Designing a minibinder against RPB7

How can a small protein hold on to a surface that mixes exposed backbone, oily side chains and charges? Every polar group it covers gives up water and needs a new partner, while every hydrophobic patch needs a matching shape. That was the problem posed by RPB7, a subunit of RNA polymerase II.

The target sequence was: MFYHISLEHEILLHPRYFGPMLSDTVRQMLFTEVEGTCTGKYGFVIAVTTIDDIGSGMVQPGRGFVLYPIKYKAIVFRPFKGEVLDAIVSQVNKIGLFCEIGPMQCFISRHVSRATGLGSRLFFLVF

The starting binder, 65 residues long, was: MIKYEVEDYGDSLEFIAKGEEDLFQVFYEKKSGGFVVIMLNKAPLTEELILYVDKVIKQVVKENQ

A model of the two together, with the target as the first chain:
């Protein structure tokens, strides 16, 4: 299921990137660090939609790195029990089907009882 | 070290393999023995991984009896 949710992330900024382009650098680091990542709590981060807040920087002990707390919104994907997933079959094999669910790679073994195909597409119920 | 978080729904099992990050998620259907693997990182989904997952499922089922 796709969800649009609010998230928080901390960016550790090296002093070499201080300057007038700081906010652009932090924005790019956020996208690079969170998009395409997954956690068990929120699922797979598909795309950042908004940056709601770039907090005050906190200078870290030692070499002067600065920690920026970021509040943002993103579209995430998290499969859950009872959900029907739409998969695109990429490879058919003796042991099962290699598929894609959006950006996610998946495998469906031969004996899954709640899957049905239509051409190269497969719909299956998450157990 | 890979750790497994397991949830038993009666007719099915769900588990998530965790290293330093989440690696993959498995849904296992007890009656059919069928399963689905979903990659949670950017590593390639290979036949070698599927064979490994099959062994892990058998171990998880045995340990939850």
């Amino acid at each position: 299921m796709f969800y649009h949710i609010s998230l928080e992330h901390e960016i550790l900024l090296h002093p070499r990137y201080f300057g007038p382009m700081l906010s652009d650098t932090v924005r790019q680091m956020l996208f690079t660090e969170v998009e395409g990542t997954c956690t068990g709590k929120y699922g797979f981060v598909i795309a950042v939609t908004t940056i709601d807040d770039i907090g005050s920087g906190m200078v870290q002990p030692g070499r002067g790195f600065v920690l920026y707390p970021i509040k943002y919104k993103a579209i995430v994907f998290r499969p859950f029990k009872g959900e029907v997933l739409d998969a695109i079959v990429s490879q058919v094999n003796k042991i099962g089907l290699f598929c894609e669910i959006g950006p996610m790679q998946c495998f469906i073994s031969r004996h899954v009882s709640r899957a049905t195909g239509l051409g190269s597409r497969l719909f299956f119920l998450v157990f | 070290m890979i750790k497994y978080e397991v949830e038993d729904y009666g007719d099915s099992l769900e588990f998530i393999a965790k290293g330093e990050e989440d690696l993959f998620q498995v849904f296992y259907e007890k009656k059919s023995g069928g399963f689905v693997v979903i990659m949670l990182n950017k590593a390639p989904l290979t036949e070698e991984l599927i064979l490994y997952v099959d062994k892990v499922i058998k171990q998880v089922v045995k340990e939850n009896q």

All structures and outcomes here were computed, and none was checked by experiment. In the starting model, the binder's fourth strand paired with the backbone of target Q105, F107 and S109, and its helix lay against target I95 and F98. Each variant was made from, and compared with, the best design so far, which I will call the template.

With E47K, in the binder's helix, binding was expected to stay about level with the template. The glutamate had hydrogen-bonded to target N93 and rested on F98, whereas lysine only grazed them. Those contacts apparently mattered little, and the template was kept.

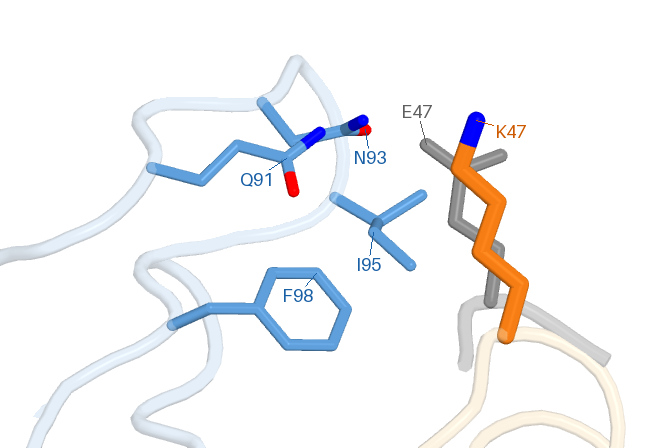
Binder mutation E47K, with the old side chain gray, the new one orange, and target Q91, N93, I95 and F98 blue. The close-ups each come from a single predicted structure, whose polar contacts are dashed; a bond that most other predictions lack is treated as absent in the text.

Next came G34E, in the fourth strand, and the predicted call was reduced binding. The glycine had brushed target S109, H111, V112 and F127. The variant could not be placed reliably, so I can only suggest that a negative charge was unwelcome there.

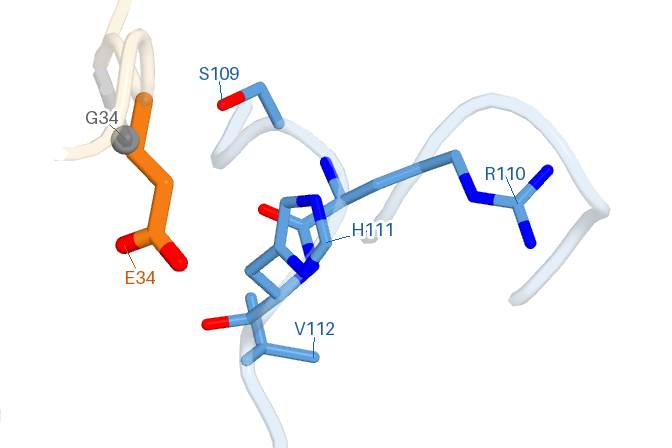
G34E beside target S109, R110, H111 and V112.

For F35D with M39K, both in the fourth strand, the modelled interface bound far worse. Binder F35 had lain against target F107 and S109, and M39 against Q105, each also pairing through its backbone. No dependable complex emerged. Charging this strand may have hindered pairing, but this variant could not separate the two mutations.

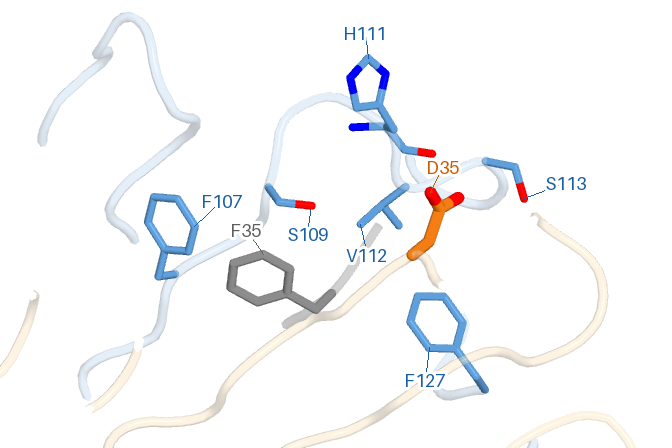
F35D, overlaid on the template's pose, with target F107, S109, H111, V112, S113 and F127.

The predicted affinity of I50R stayed about level with the template. Arginine covered the same target residues as the helix's isoleucine, I95, F98 and F107, presumably using its hydrocarbon stem. Elsewhere, binder I38 gained packing while D22, A43 and E47 lost hydrogen bonds. The mutation was not kept.

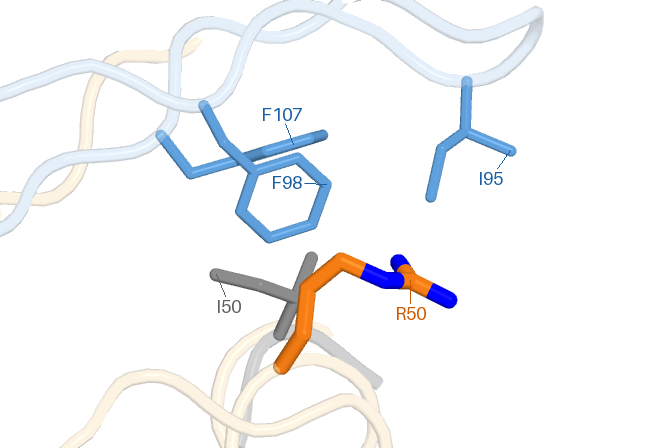
I50R with target I95, F98 and F107, the old binder overlaid on the new pose.

Together, E29A and S32V left a far weaker binder in the prediction. On the third strand, E29 had hydrogen-bonded to target S113 and leaned on F127, while the loop residue S32 had bonded to target H111. Neither new side chain could form hydrogen bonds, but with no reliable structure, the cause remained open.

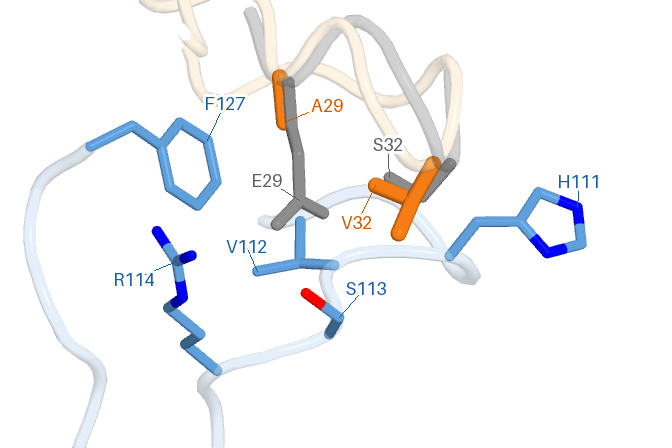
E29A and S32V, overlaid on the template's pose, with target H111, V112, S113, R114 and F127.

With Y28F, on the third strand, binding was expected to remain much the same. Tyrosine had only skimmed target F127, and phenylalanine made no lasting contact. The hydroxyl seemed dispensable, and the template stood.

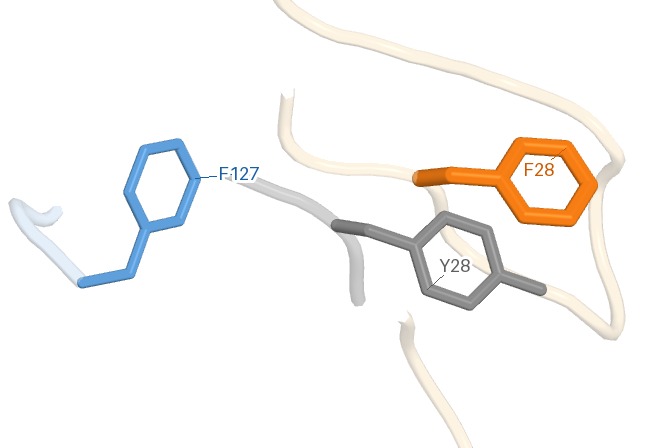
Y28F near target F127.

For E29L, the predicted call was weaker binding. Leucine gave up the glutamate's contacts with target S113 and F127 and settled against T49 and V112 as the binder shifted. Binder F27 also left target F127 and met H4 and I75. Glutamate may therefore have helped position this edge of the interface.

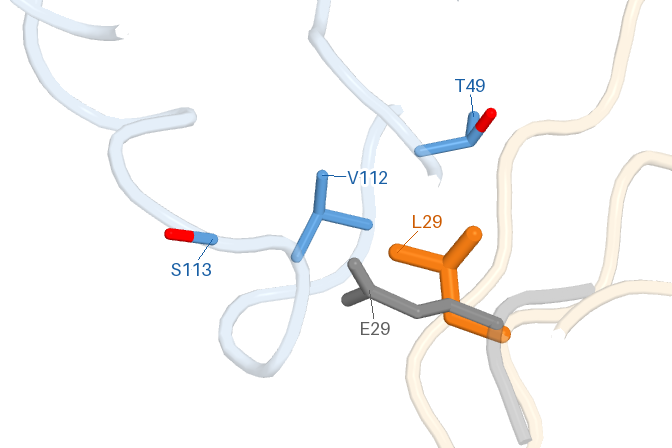
E29L with target T49, V112 and S113, the old binder overlaid on the new pose.

For P44Y, in the loop before the helix, the modelled interface bound about as well as before. Both residues made only glancing contact with target Q105, so the larger ring apparently added nothing, and proline stayed.

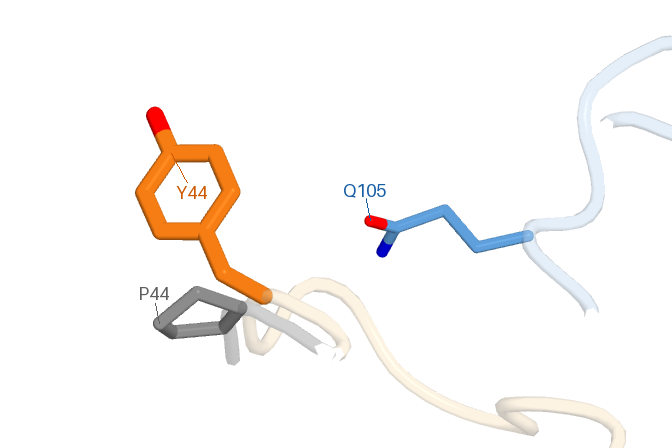
P44Y near target Q105.

The computed affinity of V37M held roughly level. This fourth-strand position bonded to target F107 through its backbone, which methionine did just as valine had. Binder K42 lost contact with target G36, and the template was unchanged.

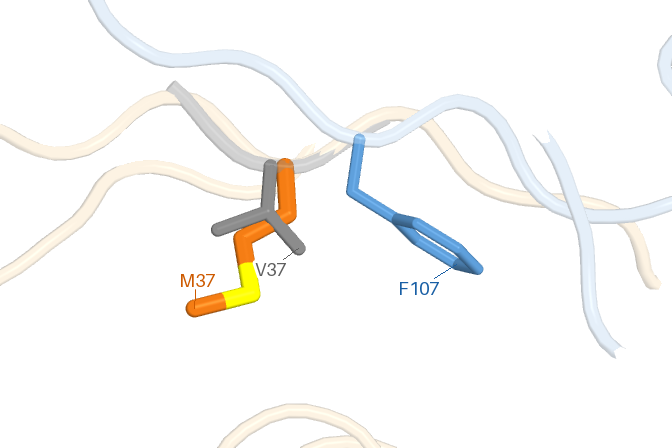
V37M beside target F107.

F35D alone left a far weaker predicted binder, with no trustworthy placement. It was thus sufficient to do serious harm without M39K. Aspartate removed the ring that had covered target F107 and S109, and put a charge beside the paired backbones, where shedding water was probably costly.

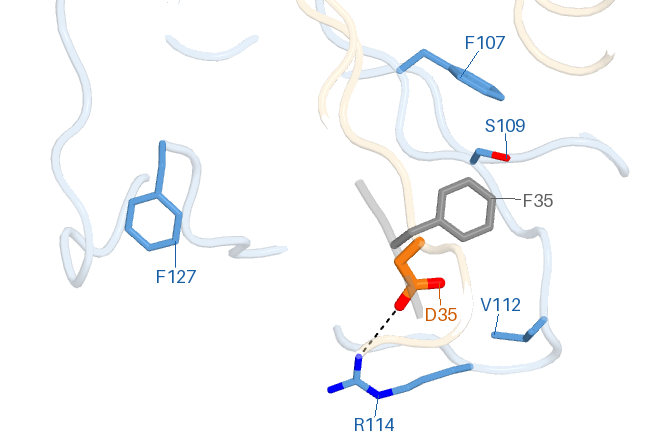
F35D with target F107, S109, V112, R114 and F127.

With G34K, binding was expected to stay near that of the template, which was retained. Lysine reached target H111 and F127, which glycine had scarcely touched, while binder E29 lost its bonds to target S113. Since a long side chain fitted here, charge became a likelier explanation than size for G34E.

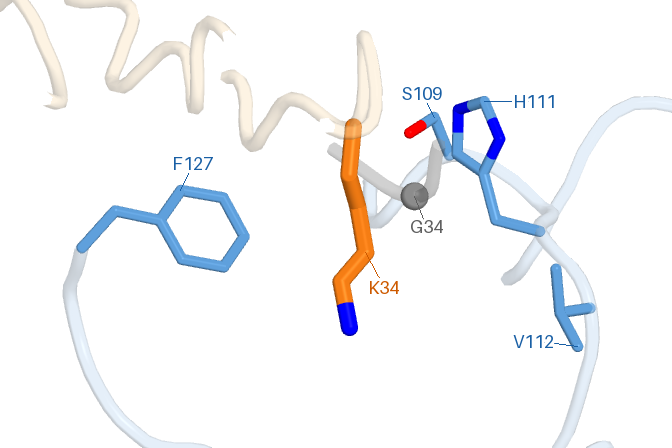
G34K with target S109, H111, V112 and F127.

Then came F35N with I38F, and the predicted call was enhanced binding. Binder I38 had touched target P79 and M104, whereas phenylalanine spread across a hydrophobic pocket of F77, P79, L85, I101, C106 and F124. Binder N35 lost the old ring's packing but kept the backbone bonds to target S109. Elsewhere, binder D11 and E14 gained salt bridges to target K81 and R78, respectively. Filling the pocket was a plausible explanation, though neither mutation was tested alone. Both entered the template.

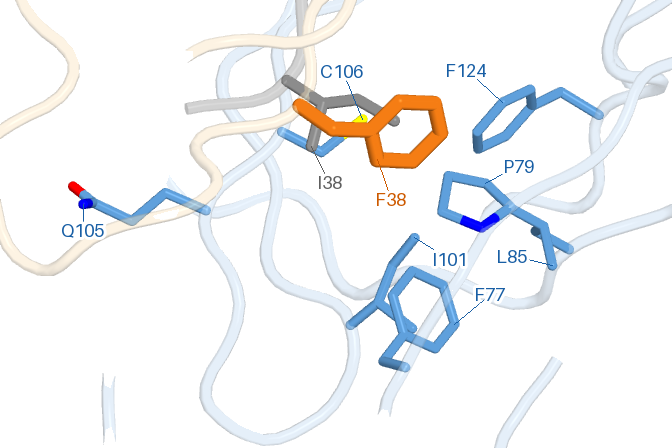
I38F among target F77, P79, L85, I101, Q105, C106 and F124.

For L40K with I50G, the modelled interface bound far worse than this new template. Binder loop position 40 traded target C38 for G36, F44, I46 and M104, bringing a charge into largely oily surroundings. Glycine abandoned target I95, F98 and F107, and binder L45 lost contacts along the target strand. Either mutation could have been responsible.

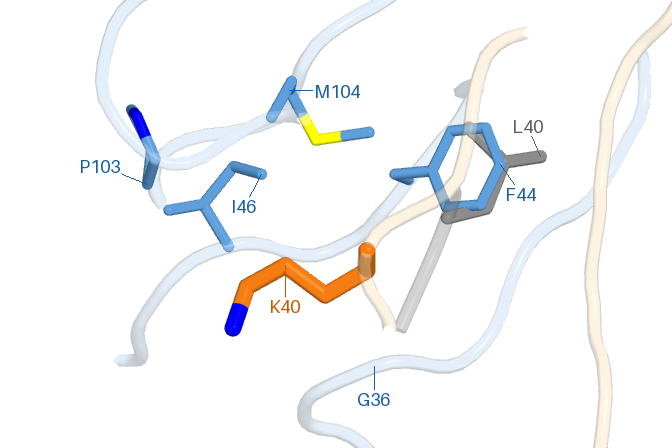
L40K with target G36, F44, I46, P103 and M104, the old binder overlaid on the new pose.

The predicted affinity of M39Q sank below the template's. Glutamine preserved the backbone pairing with target Q105 but lost methionine's packing against it, and binder A43 lost its hydrogen bond to the same residue. A flexible nonpolar side chain may have helped hold Q105 in place.

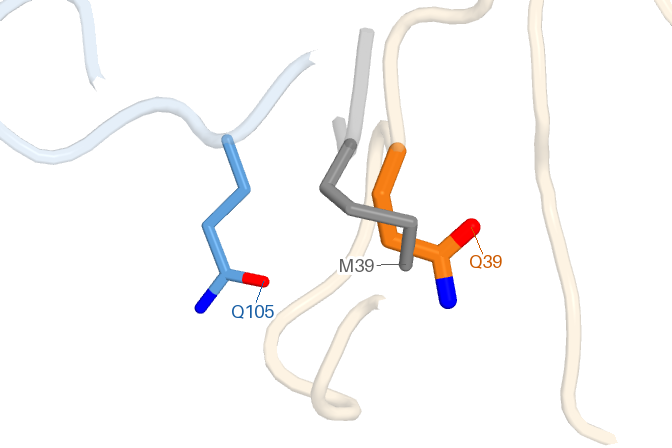
M39Q beside target Q105.

Y28K with E47W left a far weaker binder by prediction. Binder Y28 had only brushed target F127, and E47 had rested on target I95. The variant had no reliable placement, and those modest contacts did not explain so large a loss.

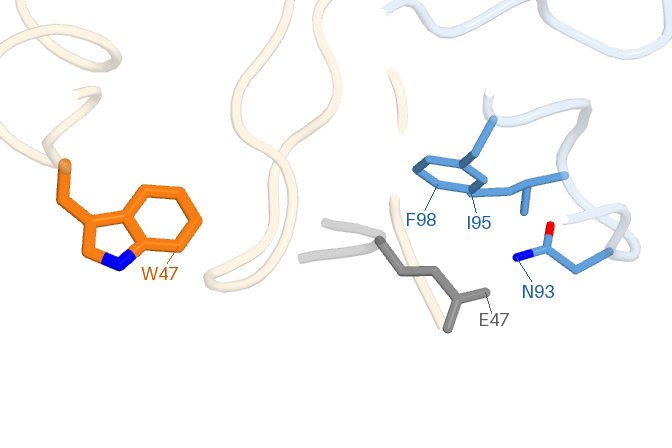
E47W, overlaid on the template's pose, with target N93, I95 and F98.

With E29A alone, binding was expected to fall sharply, and no convincing complex formed. In this template the glutamate had made a salt bridge to target R114 and lain against F127. Alanine offered neither charge nor reach, and the earlier leucine suggested that bulk alone was no substitute.

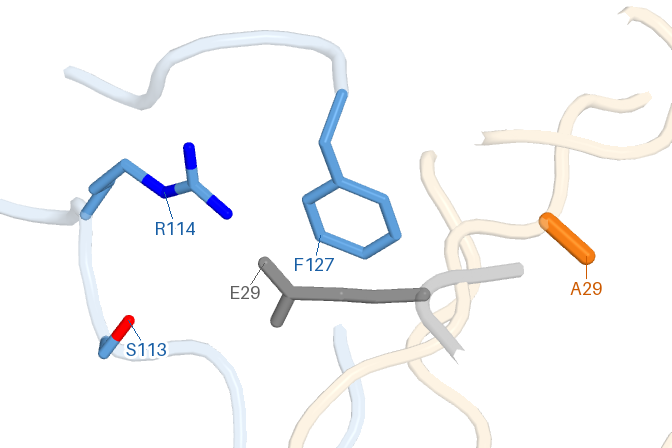
E29A, overlaid on the template's pose, with target S113, R114 and F127.

For L23P, in a binder loop, the predicted call was greatly enhanced binding. Proline touched target C38, as leucine had, so the local contact explained little. However, binder E5 gained a hydrogen bond to the backbone of target G40, and binder I16 settled on target C38 and T39, although binder M39 and L40 lost some packing. Proline may have stiffened the loop and seated the nearby strands. It joined the template.

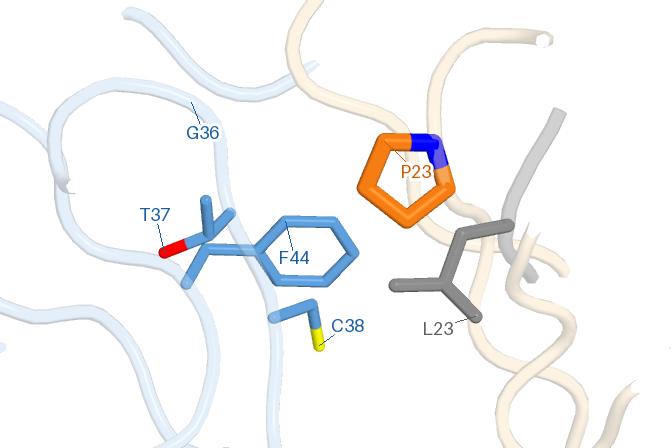
L23P with target G36, T37, C38 and F44.

For E5Y, on the first strand, the modelled interface bound far worse. Tyrosine lost the bond to target G40 and found no steady partner, while binder I16, F38 and L40 each lost packing. The glutamate had probably tethered this side of the sheet.

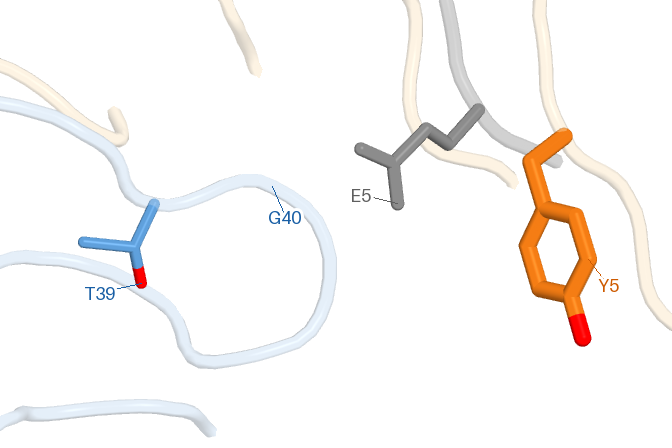
E5Y near target T39 and G40.

The computed affinity of S12L, on the second strand, sank far below the template's. Serine had hydrogen-bonded to target K81 and the backbone of F127, whereas leucine merely lay against them. Despite new contacts elsewhere, the salt bridge from binder D11 and the hydrogen bond from E5 disappeared. The small hydroxyl seemed to support a wider polar network.

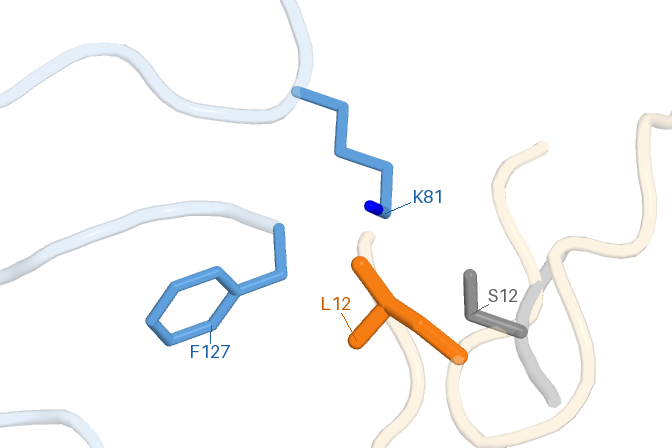
S12L with target K81 and F127.

The best design overall carried L23P, F35N and I38F, and was predicted to bind far better than the start, with a confidently modelled interface.

Its sequence was: MIKYEVEDYGDSLEFIAKGEEDPFQVFYEKKSGGNVVFMLNKAPLTEELILYVDKVIKQVVKENQ

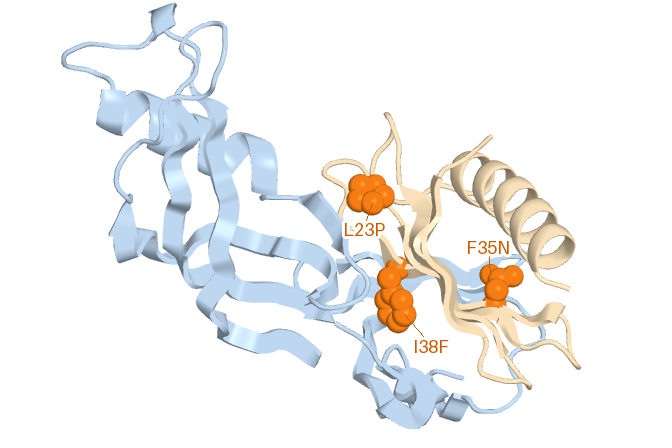
The final complex, with the target pale blue, the binder pale orange, and side chains that differ from the start as orange spheres.

So what did this target want? The predictions favored a binder strand that paired with target S109, F107 and Q105 through positions 35, 37 and 39, with hydrophobic V36 alongside and an aromatic ring at 38 in the pocket around target F77 and F124. That ring's benefit was seen only together with neutral asparagine at 35. Methionine was preferred to glutamine at 39, and binder F27, L40, L45 and I50 covered the surrounding nonpolar surface.

Around that core, the predictions favored proline at binder position 23, glutamate at 5 and 29, and serine at 12, with D11 and E14 meeting target K81 and R78. They argued against acidic residues at binder positions 34 and 35, against hydrophobic replacements at 5, 12 and 29, and against combining a charge at 40 with the loss of the side chain at 50.